# Side-chain edits in a minibinder against a DUF538 family protein

The target was a DUF538 family protein from Mesangiospermae.

Target sequence: MSSKSFDNKETRNPSSMAEKEGIVKKGHDEGLKMAISLLEEFGLPLGLLPLEDVIEVGFVRNSGYMWIRQKKKVEHNFKMISKLVSYDPEITGFVSKNLIKKLKGIKAKELMLWPPVSEIIVDNPPTGKIHFKSLAGITKTFPVEAFAAGQ

Starting binder: SPTLEELIALHAEAFGIALGKAIKYEEVKAEAEETGSEEAKAEARRLAREGGEYQRYLFRLEDMIVAQ

Predicted structure:
């Protein structure tokens, strides 16, 4: 027997309720599972977010808004492309099919600089390529395999 | 106070300058490593300091942009 309940939780403060309509997973195991599940659902490489000590991950399906909190900044070297990427304690962005827009909290090292990444795009139809667009408008293109799980 | 568009423009300009300095740093560092020149080593250190100053400025702009 399934319990189909009518839920009136939205009768309280509507703007506050809209901000809380997201699904939130707390703790490292549940948070990491959710982050990987979102990557898989939206056709993004599963190693794209090498998170550590995750506090929570949230997602609002209607808008695609995602947030990630982890205990400290993580720096990860994607060894196939020798690219060092930093992941802040707070990461946010808008996720949709093959795309993350308005990304905050991720920076990819270029020489001695750390330009923030604003968009990540996987080609659709597939070409095997993923694109990182920086805040300054520069786009770098890599093989998708560089960001596979375990890389 | 600057608008988001103004902050993004300032960031793009500063990033272009910082990138030019980073490229010059790599050239001078390679010269210092190849020749052992103390002048080249000193120049590389100066460029690294300048790059650090620009990177801190970039981080401030980025913080302001994120706060929007």
């Amino acid at each position: 027997m399934s319990s189909k309940s009518f839920d009136n939780k939205e009768t309280r403060n509507p703007s506050s309720m809209a901000e809380k309509e997201g699904i939130v997973k707390k703790g490292h195991d549940e948070g990491l599972k959710m982050a990987i599940s979102l990557l898989e659902e939206f056709g993004l490489p599963l190693g794209l977010l090498p998170l550590e000590d995750v506090i929570e991950v949230g997602f609002v399906r209607n808008s695609g808004y995602m947030w990630i909190r982890q205990k400290k900044k993580v720096e990860h070297n994607f060894k196939m492309i020798s690219k060092l990427v930093s992941y802040d304690p707070e990461i946010t962005g808008f996720v949709s099919k093959n795309l993350i827009k308005k990304l905050k909290g991720i920076k990819a090292k270029e020489l001695m600089l750390w330009p923030p990444v604003s968009e990540i795009i996987v080609d659709n139809p597939p070409t095997g390529k993923i694109h990182f667009k920086s805040l300054a408008g520069i786009t770098k293109t890599f093989p998708v395999e560089a960001f596979a799980a375990g890389q | 106070s600057p608008t988001l568009e103004e902050l993004i423009a300032l960031h793009a300009e500063a990033f272009g300058i910082a990138l030019g300095k980073a490229i010059k740093y790599e050239e001078v560092k390679a010269e210092a490593e190849e020749t052992g020149s103390e002048e080249a080593k000193a120049e590389a250190r100066r460029l690294a300091r300048e790059g650090g100053e620009y990177q801190r400025y970039l981080f401030r702009l980025e913080d302001m942009i994120v706060a929007q």

All structures and outcomes here were computed, and none was measured in an experiment.

## The helices facing target Met112 and Leu113

The L19P mutant was predicted to bind far worse than the starting design, which served as the initial reference. In binder helix 1, Leu19 had rested against target Leu113; with proline there, the binder could not be placed reliably. Proline lacks the backbone NH that a helix needs, so the damage probably went beyond one hydrophobic contact.

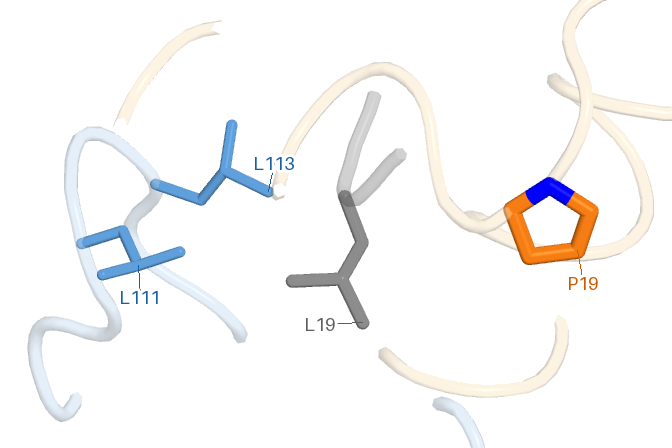
L19P laid onto the reference pose, with the old side chain in gray, the new one in orange and target Leu111 and Leu113 in blue. In every panel, a dashed line is a polar contact in that particular model; some don't hold up in repeat predictions, and the text doesn't count them.

G51V, in helix 2, was predicted to bind far better and became the reference. Gly51 had only grazed target Met112, whereas valine packed against it, plausibly filling a hydrophobic gap while making the helix less flexible. Elsewhere, binder Ala12 gained contact with target Ala136, while binder Ala22 and Phe59 lost theirs with target Met112 and Trp114, respectively.

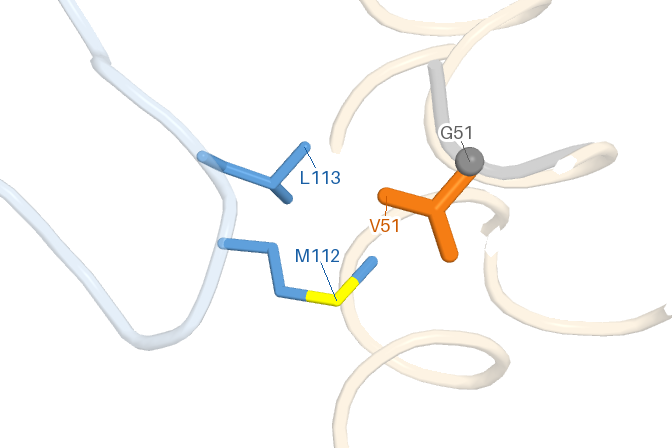
G51V beside target Met112 and Leu113.

With F15D, predicted binding was far worse. The Phe15 ring had reached from helix 1 to target Leu113, Pro115, Ala136 and Ile138, bridging two stretches of the chain. Aspartate kept only the Ala136 contact, and presumably also paid for bringing a charge into nonpolar surroundings.

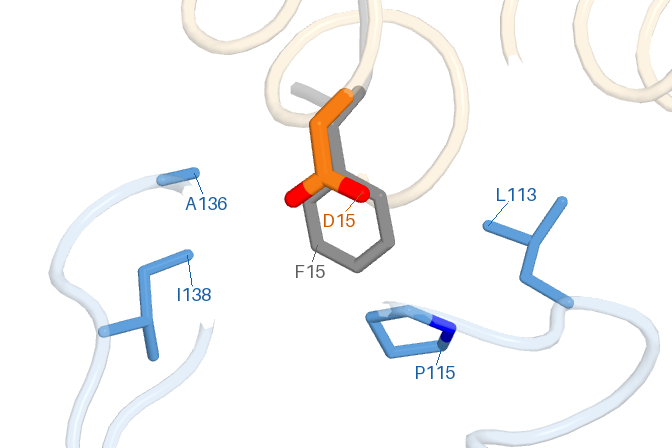
F15D among target Leu113, Pro115, Ala136 and Ile138.

A22S left predicted binding about the same and was not kept. Serine lay against target Leu111 as alanine had, although binder Ala12 lost touch with target Ala136. This spot on helix 1 seemed to accommodate a small hydroxyl without profiting from it.

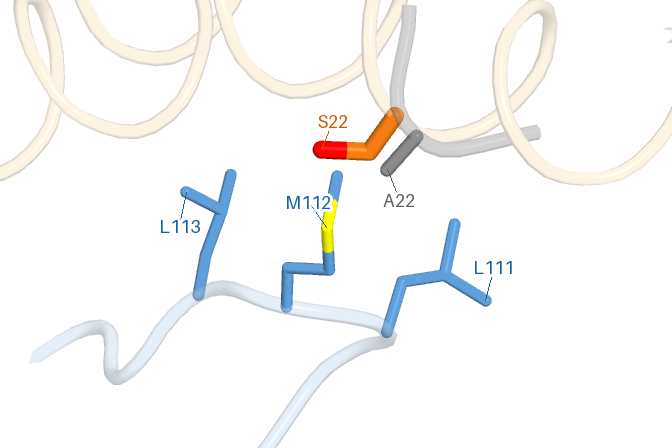
A22S beside target Leu111, Met112 and Leu113.

## The target's lysines and the neighboring nonpolar surface

The V66D mutant was predicted to bind better and took over as the reference. Near the end of helix 2, Val66 had made only glancing contact with target Lys104. Aspartate settled against that lysine and formed a backbone hydrogen bond to it. An acidic residue may suit the nearby positive charge, although no salt bridge was modelled there.

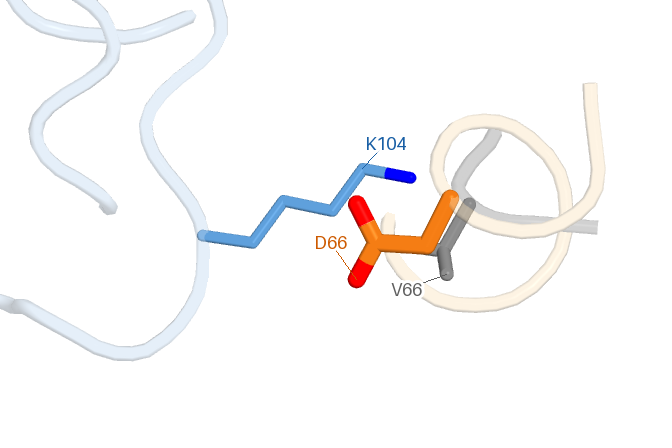
V66D next to target Lys104.

A48W+V51I+E62W was predicted to bind far worse. On helix 2, Trp48 made fuller contact with target Met112 than alanine had, while Ile51 kept Met112 but lost valine's contact with target Leu113. Trp62 lay against target Pro116 and Leu135, but could not reproduce the glutamate's salt bridge to target Lys107. Binder Phe59 now touched that lysine, and binder His11 lost Leu135. The missing salt bridge was a plausible cause, though the edits were not separated.

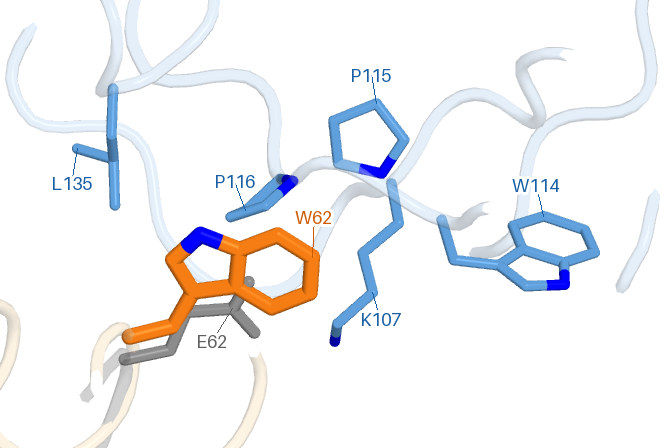
E62W among target Lys107, Trp114, Pro115, Pro116 and Leu135.

Predicted binding was also far worse for I8W+A12L+A18Y, which yielded no dependable pose. In the reference, binder Ile8 had no consistent partner, Ala12 skimmed target Ala136, and Ala18 sat against target Leu113. Enlarging all three may have crowded the binding face of helix 1, but no single edit could be blamed.

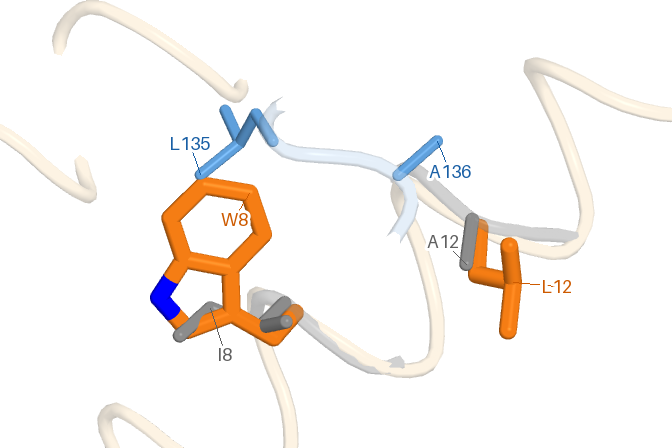
I8W and A12L laid onto the reference pose near target Leu135 and Ala136.

E62R on its own was predicted to bind far worse. Binder Glu62 had paired with target Lys107 and leaned on target Pro116, and with arginine the binder's placement became uncertain. Reversing the charge likely turned attraction into repulsion, which argued that the acidic group mattered here.

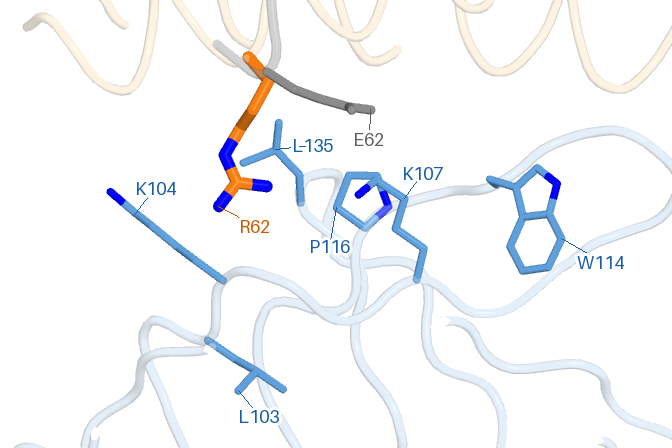
E62R with nearby target residues, including Lys104, Lys107 and Pro116.

The I8V+F15I+L19V mutant was predicted to bind far worse. Binder position 8 still had no steady partner. Ile15 touched target Ala136 but gave up the ring's contacts with target Leu113 and Pro115, and Val19 only brushed target Leu111 and Leu113, where leucine had packed against the latter. The salt bridge from binder Glu62 to target Lys107 also disappeared. Hydrophobic character alone seemed insufficient on helix 1 when the side chains lacked reach.

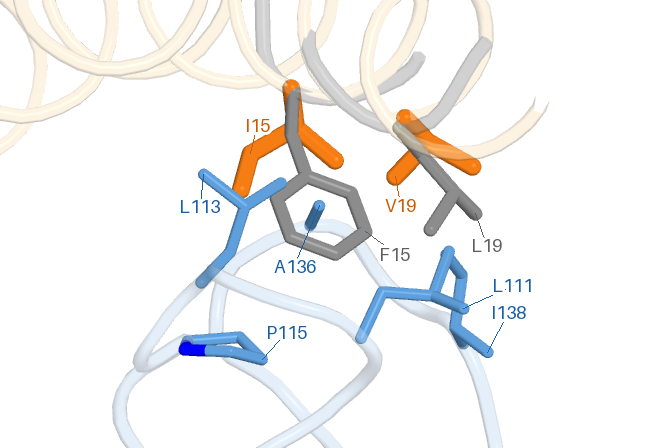
F15I and L19V facing target Leu111, Leu113, Pro115, Ala136 and Ile138.

## Around target Leu135 and the Leu111 to Trp114 loop

I8L+A12K+G16M was predicted to bind better, and all three edits passed into the reference. Leu8 packed against target Leu135, giving that position a steady partner. Lys12 skimmed target Ala136 much as alanine had, and Met16 lightly touched target Ile138, where glycine had made no lasting contact. The added nonpolar contact and the replacement of a helical glycine could both have helped, but their shares were unknown.

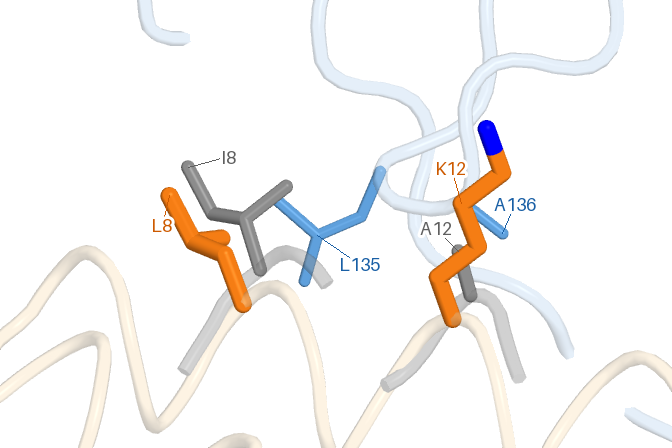
I8L and A12K beside target Leu135 and Ala136.

I23L made no appreciable difference to predicted binding, so Ile23 stayed. Leucine at this helix 1 position packed against target Leu111, which isoleucine had only grazed. The contacts did not explain why the closer fit brought no benefit.

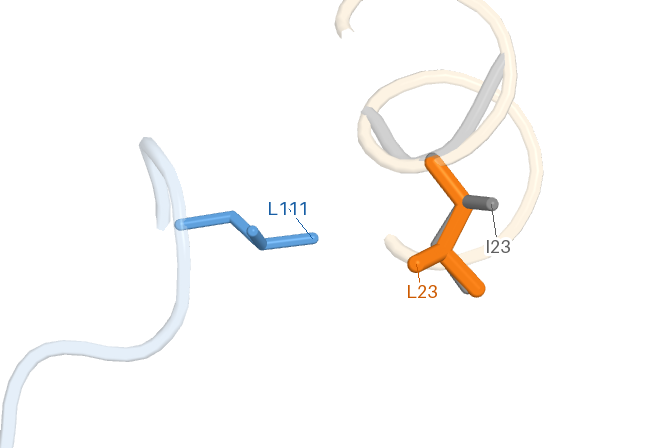
I23L next to target Leu111.

The G52E mutant was predicted to bind about as well as the reference and was set aside. Neither glycine nor glutamate engaged the target consistently from this helix 2 position. The contrast with G51V next door suggested that the earlier gain owed more to target contact than to simply removing a glycine.

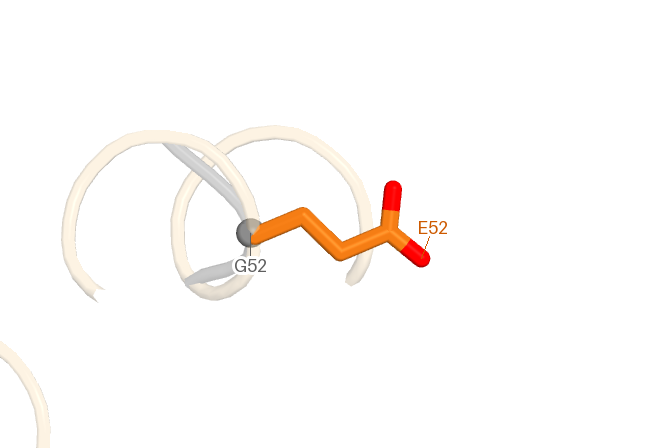
G52E, with no target residue close enough to be drawn.

Predicted binding was essentially unchanged by Q55N, which was not carried forward. Binder Gln55 had lain against target Leu113 and hydrogen-bonded to the backbone of target Trp114. The shorter asparagine bonded to the backbone of target Met112 instead, and binder Val51 lost its Leu113 contact. The loop apparently offered an amide more than one workable partner.

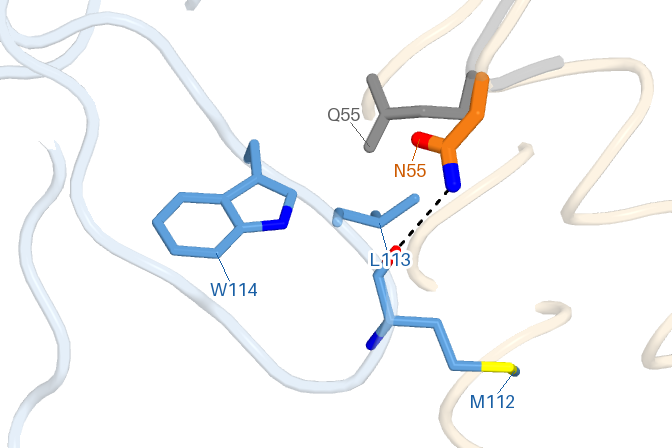
Q55N alongside target Met112, Leu113 and Trp114.

A48M likewise gave about the same predicted binding, and the reference stood. Despite its length, methionine found no steady target contact from helix 2, just as alanine had found none. Binder Phe59 lost its contact with target Trp114 at no evident cost.

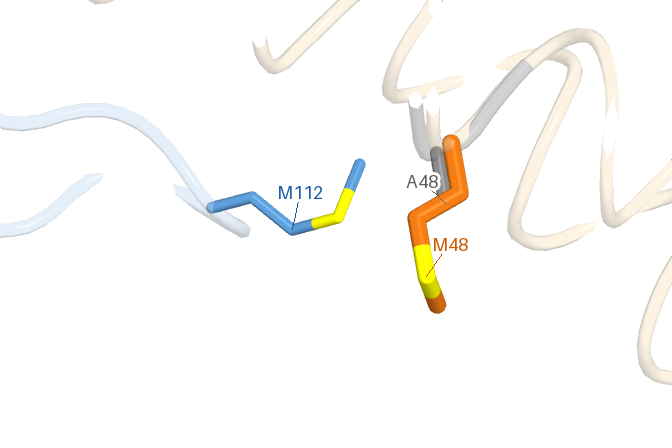
A48M near target Met112.

## Across the binding face of both helices

F15W+V51F+E62N was predicted to bind far worse, with no trustworthy pose. It enlarged binder Phe15, which had fitted among target Leu113, Pro115, Ala136 and Ile138, and binder Val51, which had met target Met112 and Leu113. It also removed the charge that paired with target Lys107. Crowding, the loss of that pairing or both could have been responsible.

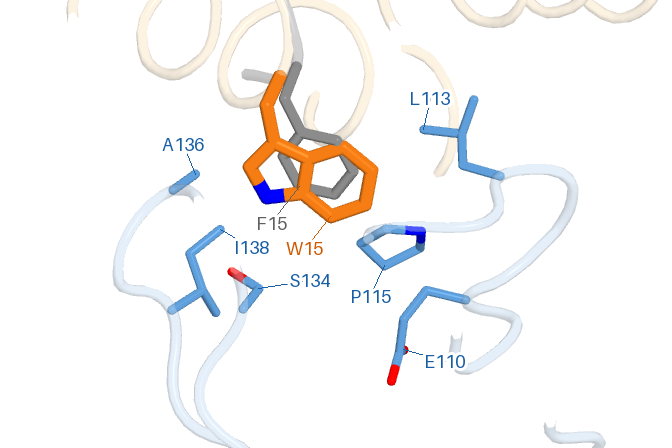
F15W with surrounding target residues, including Leu113, Pro115, Ala136 and Ile138.

For F15R+A18L+E62K, predicted binding was again far worse and the complex was poorly defined. Arginine replaced the binder's ring on the nonpolar patch, leucine added bulk where Ala18 had met target Leu113, and lysine reversed the charge facing target Lys107. The result agreed with the single edits at positions 15 and 62, and so said little about Leu18 itself.

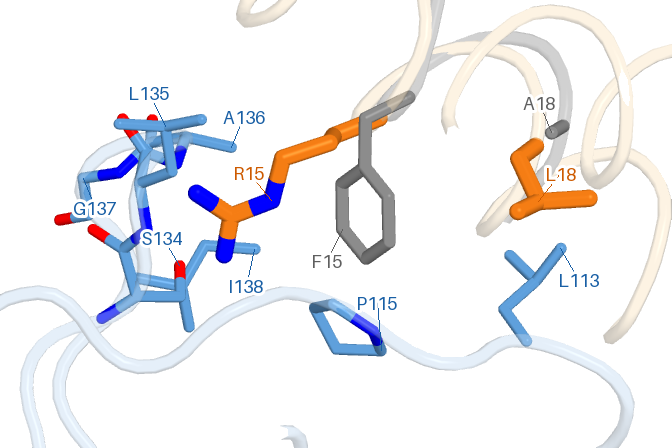
F15R and A18L laid onto the reference pose near target Leu113, Pro115, Ala136 and Ile138.

The H11Y+A18Y+D66E mutant was predicted to bind far worse and could not be positioned with confidence. Binder His11 had contacted target Leu135, Ala18 had contacted target Leu113, and Asp66 had hydrogen-bonded to target Lys104. Both mutants containing Tyr18 fared badly, hinting at limited room there, although that edit was never tested alone.

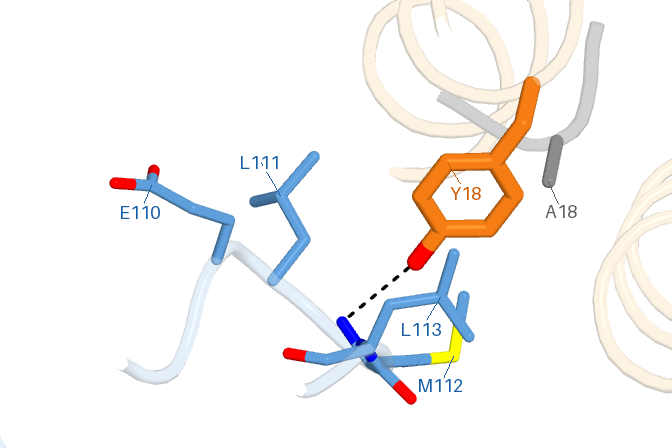
A18Y beside target Glu110, Leu111, Met112 and Leu113.

A48Y+V51T+R56K came out about level with the reference in predicted binding and was not adopted. Tyr48 gained contact with target Met112, Thr51 kept Met112 but lost target Leu113, and Lys56, like arginine, had no steady partner. On helix 1, Ala22 and Glu26 picked up target Leu113 and Leu111, respectively, while Tyr25 lost Met112. Threonine's valine-like shape may have sufficed, or gains and losses may have cancelled.

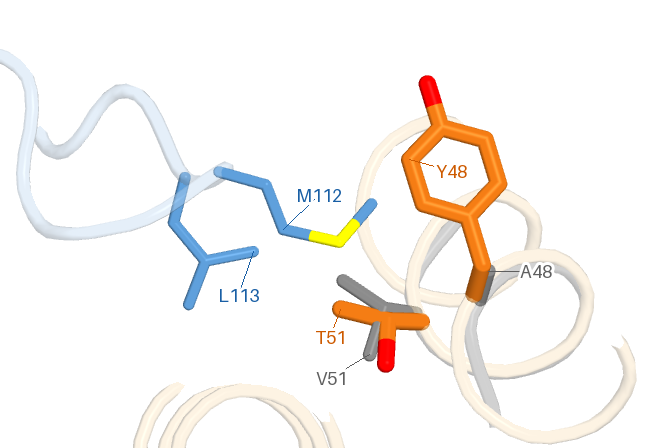
V51T and A48Y beside target Met112 and Leu113.

## The interface as a whole

The best design carried I8L+A12K+G16M+G51V+V66D. It was predicted to bind far better than the start, and its interface was modelled with confidence.

Final binder: SPTLEELLALHKEAFMIALGKAIKYEEVKAEAEETGSEEAKAEARRLAREVGEYQRYLFRLEDMIDAQ

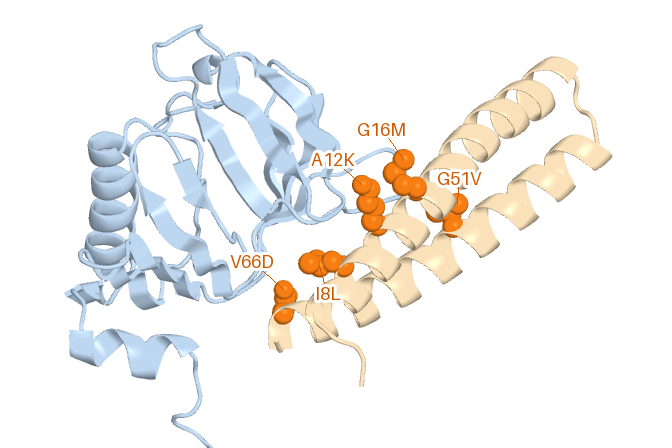
The final complex, with the target in pale blue, the binder in pale orange and side chains that differ from the start as orange spheres.

The predictions favored a binder that covered the target's nonpolar loop from Leu111 to Pro116 and the adjacent Leu135, Ala136 and Ile138. On helix 1, that meant phenylalanine at 15 to bridge the two stretches, with leucine at 19 and probably a small residue at 18 against target Leu113. Binder Leu8 and His11 covered target Leu135, though Leu8 was favored only as a set with Lys12 and Met16.

On helix 2, the predictions favored a compact side chain such as valine at 51 against target Met112, and accepted either amide at 55 for bonding to the loop's backbone. Acidic residues suited the target's lysines, with glutamate at 62 for Lys107 and aspartate at 66 for Lys104. The single edits at binder positions 22, 23, 48 and 52 mattered little.

The clearest things to avoid, by these predictions, were proline within helix 1, a charge at 15 and a charge reversal at 62. Combinations that shrank positions 15 and 19 together, or put a large aromatic at 18 or 51, were also disfavored, though their individual edits remained unresolved.